# A helical minibinder for an Rha family transcriptional regulator

Let's begin with the surface our binder covers. It spans helices and loops of an Rha family transcriptional regulator, with an exposed tryptophan, a leucine and a proline set among charged and polar side chains. Every structure and binding effect we discuss is computed, and none is measured.

Here is the target, which may be one domain of the full protein: MNQVKLAIWSTAHEYKDGKNGAFRELSALMGMSEQVMRNKACPTSENSYFSPDQLLNLQNIADDYRINNAMRLAEKRAGATERGVTESLLHITSELGSMAHIISEAEADNKYTEREKSDCISQLNRIEKACEHLKLAIHQQEAGKLVRAV

And here is the 70-residue starting binder: SEEEDLKEIDQDIEEAKQLIPQLFDEDDKDFRELKRMLERAESTKDFEEKQDLLKELMKKIVYDYEKKNQ

The binder's first helix runs past the target's R24, R38 and the loop from C42 to T44. Its third helix crosses the target's N20, H13, W9 and Q3. Replacements always refer to the binder, and we compare each design with the baseline, the best one so far.

## D5E+Q11G+I61T

Predicted binding after D5E+Q11G+I61T is far worse than the baseline's. The model cannot place this binder reliably, so we can only ask what is given up. Binder Q11 hydrogen-bonds to the target's Q35 and R38, and I61 lies against target W9. Glycine removes the first side chain and tends to destabilize helices, while threonine makes the second smaller and more polar. Either could matter, whereas D5E keeps the charge facing target R24.

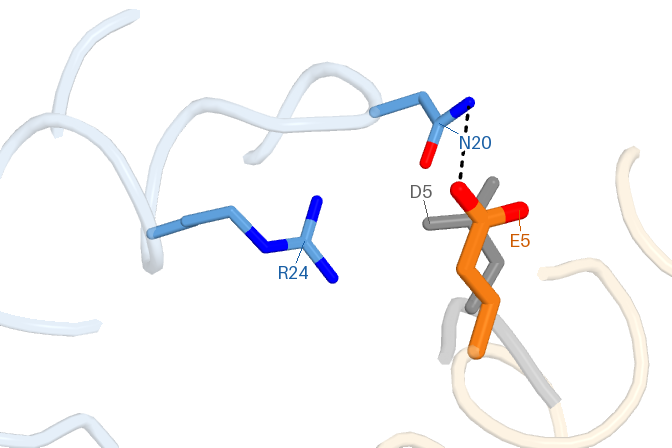
D5E near the target's N20 and R24, with the old side chain gray, the new one orange and target residues blue. The close-ups each come from a single predicted structure, whose polar contacts are dashed; the description keeps to bonds found in a majority of the models.

## Q11I+I61V+Y65R

With Q11I+I61V+Y65R, the modelled hold on the target loosens sharply. Again we have no trustworthy placement. Isoleucine cannot make Q11's hydrogen bonds, valine offers target W9 less surface, and arginine displaces a ring that rests on target Q3 and L6 and hydrogen-bonds to the backbone of M1. We cannot separate these possible costs.

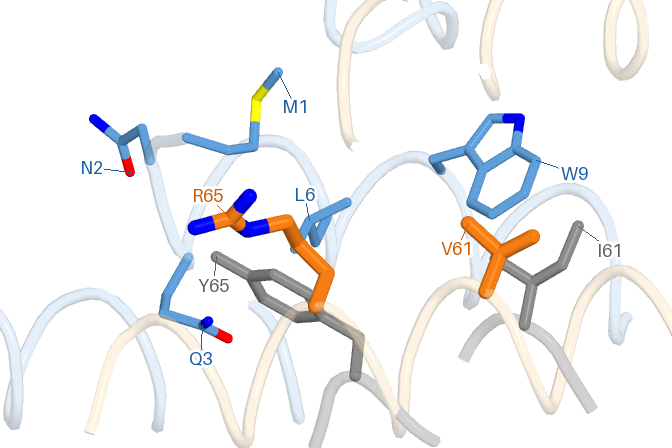
Y65R and I61V beside the target's M1, N2, Q3, L6 and W9.

## E4F+D12I+K59I

If we introduce E4F+D12I+K59I, we see much looser predicted binding. In the baseline, binder D12 forms a salt bridge with target R38, K59 touches target E14, and E4 grazes R24. Three greasy side chains plausibly suit these charged neighbors poorly, though the new arrangement is too uncertain to tell.

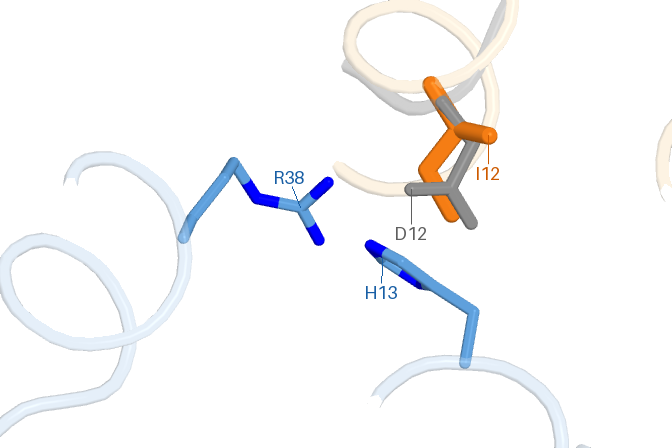
D12I, laid onto the baseline's pose, with the target's H13 and R38.

## E15M+L23G

Carrying E15M+L23G, the binder is predicted to bind far less readily. Methionine still touches target R38 and C42, but lacks glutamate's salt bridge to R38 and hydrogen bond to W9. Glycine gives up leucine's contacts with target M1 and L6. The whole binder shifts, gaining some contacts while L19 leaves target W9 and D5 loses its bridge to R24. The replaced side chains may help keep the first helix seated.

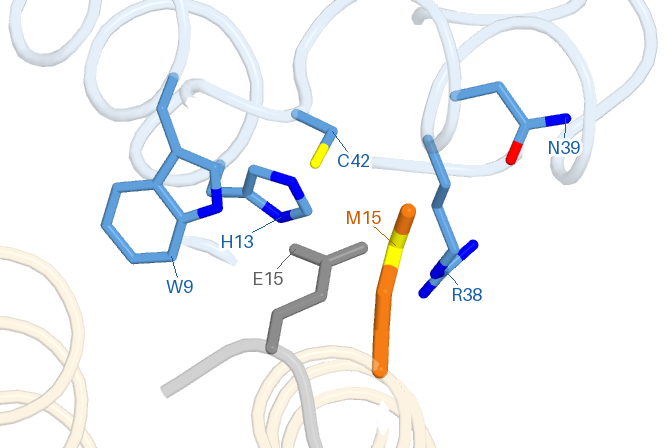
E15M among the target's W9, H13, R38, N39 and C42.

## L23F+F47V

For L23F+F47V, binding is expected to decrease relative to the baseline. Phenylalanine at 23 reaches target N2, L6 and P43, while valine at 47 loses touch with N20. Binder E15's hydrogen bond to target W9 and K55's contact with target D17 also disappear. So a bigger side chain can find new neighbors while the design as a whole loses ground.

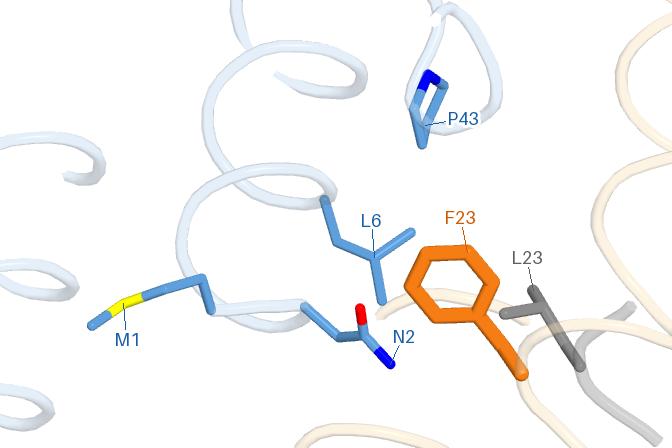
L23F with the target's M1, N2, L6 and P43.

## E4R+D12S

Predicted binding after E4R+D12S is on par with the baseline's. Serine trades the salt bridge to target R38 for a hydrogen bond, suggesting that a small polar group can serve here. Arginine at 4 pairs with target E34 but also approaches the positive R24, and those effects may cancel. We keep the starting design.

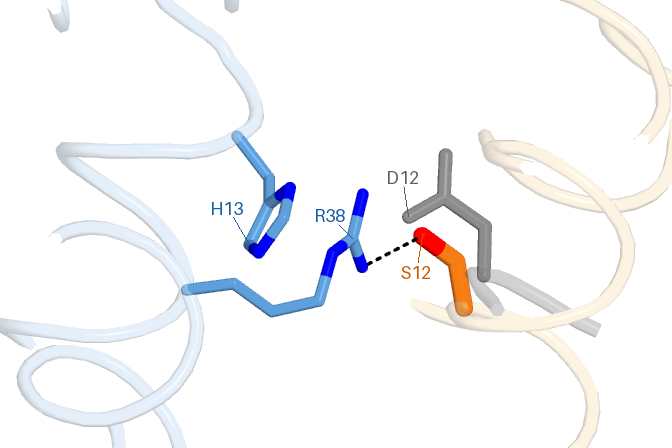
D12S next to the target's H13 and R38.

## E4Q+E15W+Q51N

With E4Q+E15W+Q51N, the computed hold loosens greatly. No dependable binding geometry emerges. Tryptophan puts a bulky ring where binder E15 fits among target W9, R38 and C42, so crowding is one possibility. Shortening Q51 could also cost its hydrogen bond to target N20.

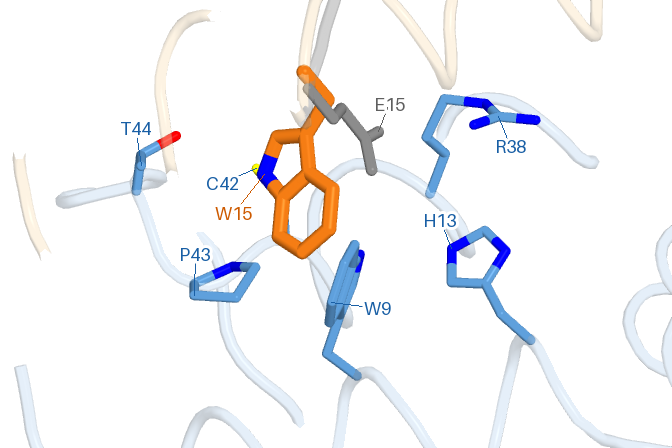
E15W, superimposed on the baseline's pose, among the target's W9, H13, R38, C42, P43 and T44.

## E4S+L23A+Y65F

Introduce E4S+L23A+Y65F, and we see far looser predicted binding. The model again leaves the placement unresolved. Notice that binder L23 and Y65 both cover target M1 and L6. Alanine removes hydrophobic surface and phenylalanine removes a hydrogen-bonding hydroxyl, so this patch may be weakened from two sides.

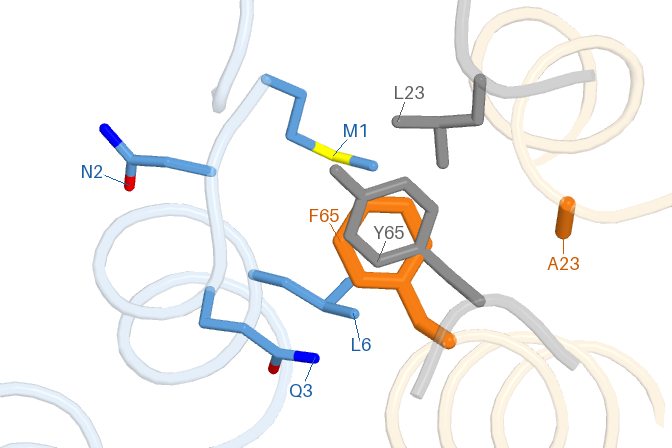
Y65F and L23A around the target's M1, N2, Q3 and L6.

## E8G+M58R

Given E8G+M58R, the binder is predicted to bind much more readily. Arginine keeps methionine's contacts with target W9 and H13 and adds a hydrogen bond to H13. That makes chemical sense: its long chain can lie along a ring while its tip donates hydrogen bonds. Glycine at 8 gives up a salt bridge to target R24, but also removes a negative charge near target E34, perhaps relieving repulsion.

Elsewhere, binder L19 picks up target T44, while E15 loses R38 and K59 loses target E14. We cannot divide the credit between the replacements, and both enter our new baseline.

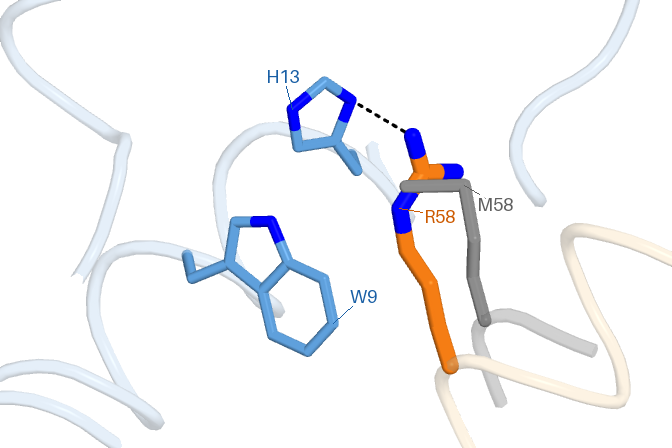
M58R against the target's W9 and H13.

## Q18K+Q70N

For Q18K+Q70N, binding is expected to stay level with the baseline. Neither side chain at binder position 18 makes a lasting contact. Terminal Q70 only brushes target H139, and its replacement hydrogen-bonds through the backbone to target R77. That extra bond brings no evident gain, so we keep neither change.

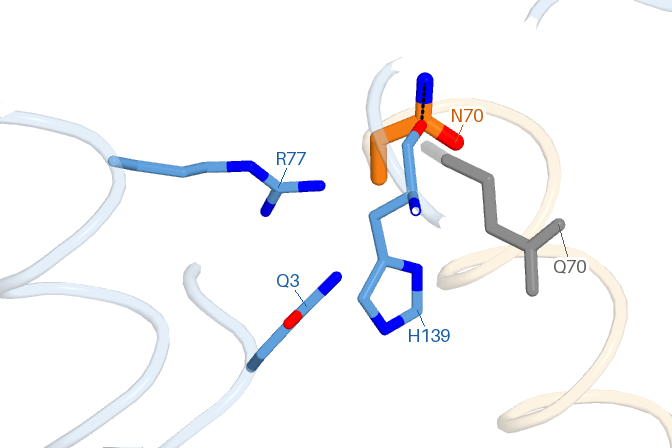
Q70N with the target's Q3, R77 and H139.

## E4M+L23F+R58K

Predicted binding after E4M+L23F+R58K is worse than the baseline's. Lysine still lies against target W9 and H13 but lacks arginine's hydrogen bond. Phenylalanine again spreads across target N2, L6 and P43, and methionine at 4 hardly engages. Binder E15 regains its bridge to target R38 without rescuing the design. L23F now appears in two setbacks, which makes it a suspect alongside R58K.

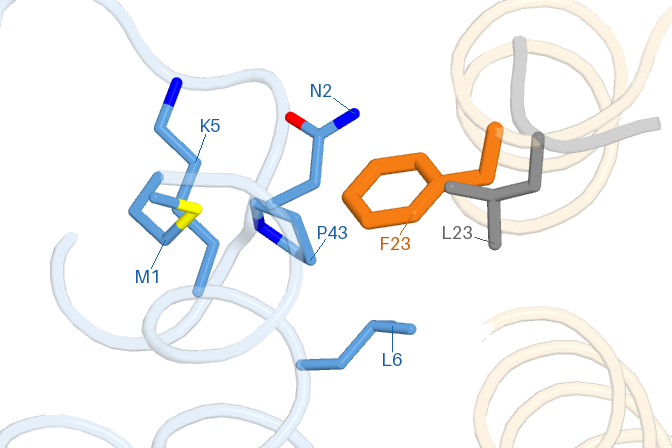
L23F near the target's M1, N2, K5, L6 and P43.

## D12K+E15V+N69W

With D12K+E15V+N69W, the predicted hold loosens considerably. Lysine loses aspartate's salt bridge to target R38, whose positive charge probably makes it an unwelcome neighbor. Valine at 15 touches target W9 and P43 instead of C42, and tryptophan at 69 leans on Q3. New polar contacts appear along the first helix, but binder Q22 leaves target T44 and R58 loses its hydrogen bond to H13.

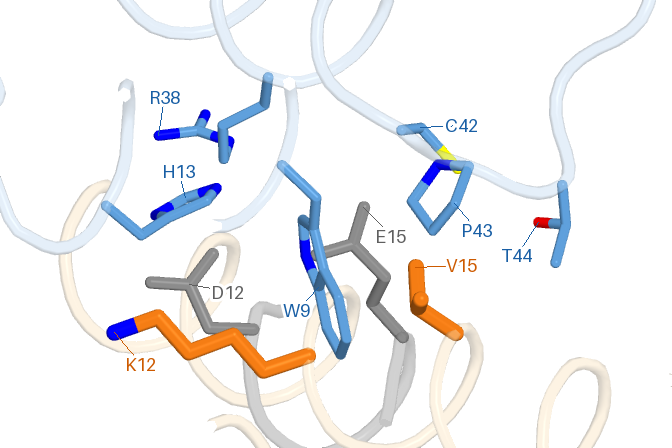
E15V and D12K with the target's W9, H13, R38, C42, P43 and T44.

## D5E+L19V

If we introduce D5E+L19V, predicted binding holds steady. Glutamate keeps the bridge to target R24 and also reaches N20 and the backbone of G21. Valine preserves leucine's contacts with target W9, P43 and T44. Both changes seem tolerated, which points toward Q11G or I61T in our first design. The baseline stands.

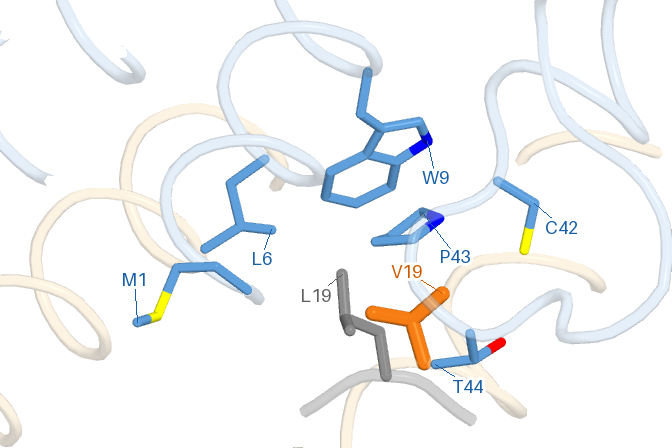
L19V beside the target's M1, L6, W9, C42, P43 and T44.

## D5Y+K55H

Carrying D5Y+K55H, the binder is expected to bind about as before. Tyrosine exchanges the bridge to target R24 for contact and a hydrogen bond with N20. Histidine gives up a bridge to target D17, but touches target E14 and D17 and hydrogen-bonds to the latter's backbone. Apparently these salt bridges are replaceable, though we gain no reason to change the baseline.

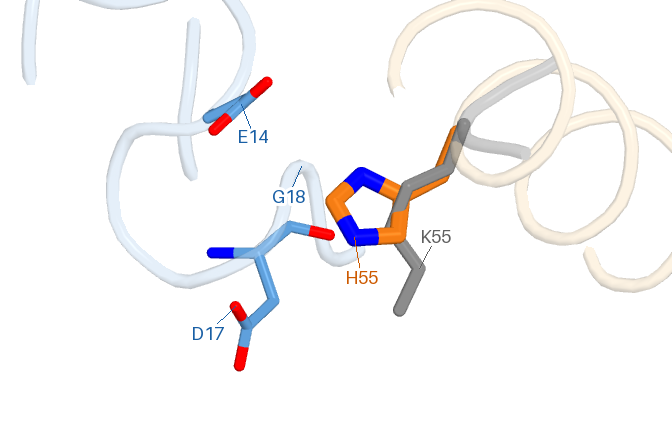
K55H facing the target's E14, D17 and G18.

## D12S+F47L

For D12S+F47L, binding is expected to stay about level. Serine again hydrogen-bonds to target R38, and binder E15 resumes its bridge to that arginine. Leucine at 47 loses target N20, while binder Q51 gains a hydrogen bond to it. Neighbors seem able to compensate in both places. Neither replacement is carried forward.

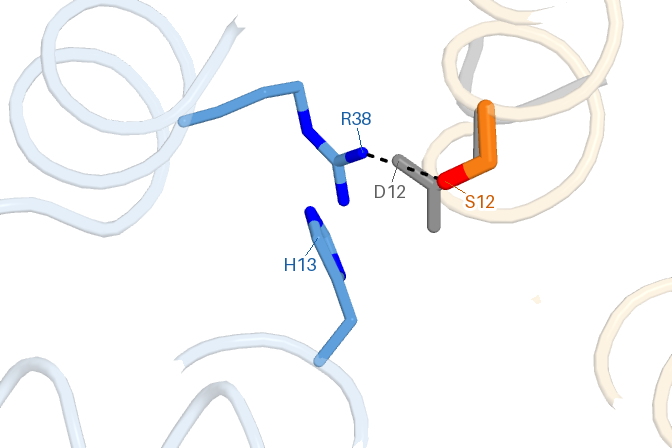
D12S with the target's H13 and R38.

## L23V+Q70W

Predicted binding after L23V+Q70W falls below the baseline's. The shorter valine touches target M1 instead of L6, while tryptophan settles against target H139 and Q140. Added contact at the binder's tip may be a poor exchange for leucine's fit against L6.

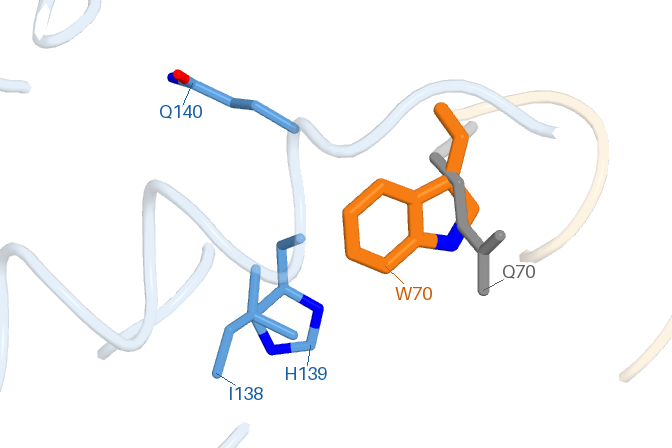
Q70W near the target's I138, H139 and Q140.

## E14K+Q18K+E66N

With E14K+Q18K+E66N, the predicted hold tightens. Binder K18 now rests against target T44, and N69 gains a backbone hydrogen bond to target Q3. Binder K14 makes no persistent contact, N66 only skims Q3, and R58 loses its hydrogen bond to H13.

These contacts don't fully explain the gain, especially since Q18K also appeared in a neutral design. The replacements make an acidic binder less negative, which might ease repulsion within it or with the target. We keep all three.

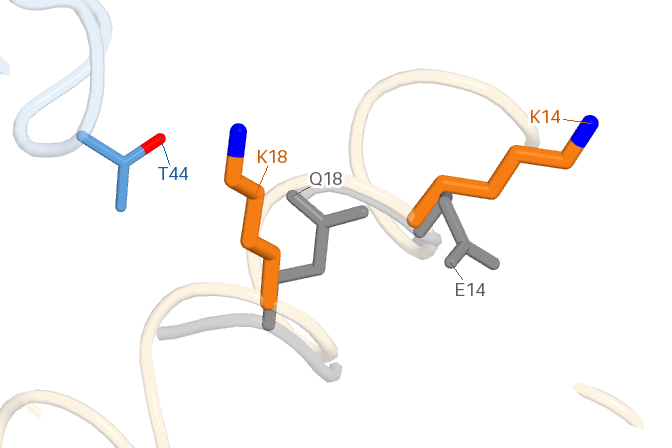
Q18K and E14K, shown with the target's T44.

## E8G+E14K+Q18K+M58R+E66N

Together, these replacements give our best design, with a confidently modelled interface and far better predicted binding than the start.

Its sequence is: SEEEDLKGIDQDIKEAKKLIPQLFDEDDKDFRELKRMLERAESTKDFEEKQDLLKELRKKIVYDYNKKNQ

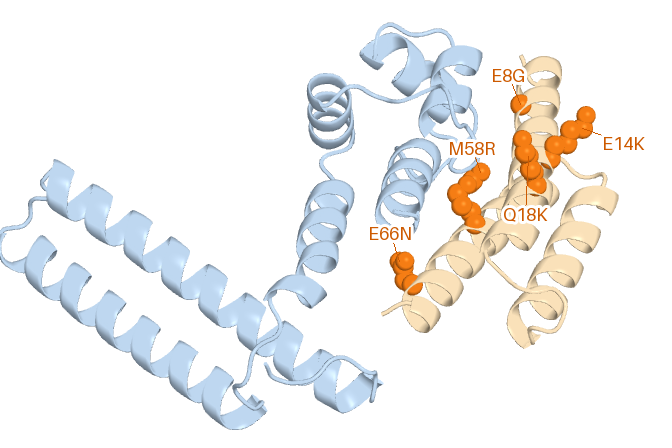
The final complex, with the target pale blue, the binder pale orange and side chains that differ from the start as orange spheres.

So what does this target want? Since replacements always come in groups, our answer is an inference. The predictions favor covering target W9 with hydrophobic side chains at binder positions 19, 61 and 62, plus arginine at 58 lying across W9 and H13. Arginine's hydrogen bond comes and goes, so it is unlikely to be the whole story. Around target L6, they favor leucine at 23 and tyrosine at 65. Every design that alters either fares worse, whether position 23 shrinks or grows.

Near target R38, the predictions favor keeping binder Q11 and E15, with aspartate or serine at 12. Designs with hydrophobic residues at these positions, glycine at 11 or lysine at 12 all fare poorly, as do those that shrink I61. Binder positions 5, 47 and 55 look more forgiving. Finally, the predictions favor the combinations that shed glutamates at binder positions 8, 14 and 66, and offer no support for adding bulky rings at the binder's ends simply to make more contact.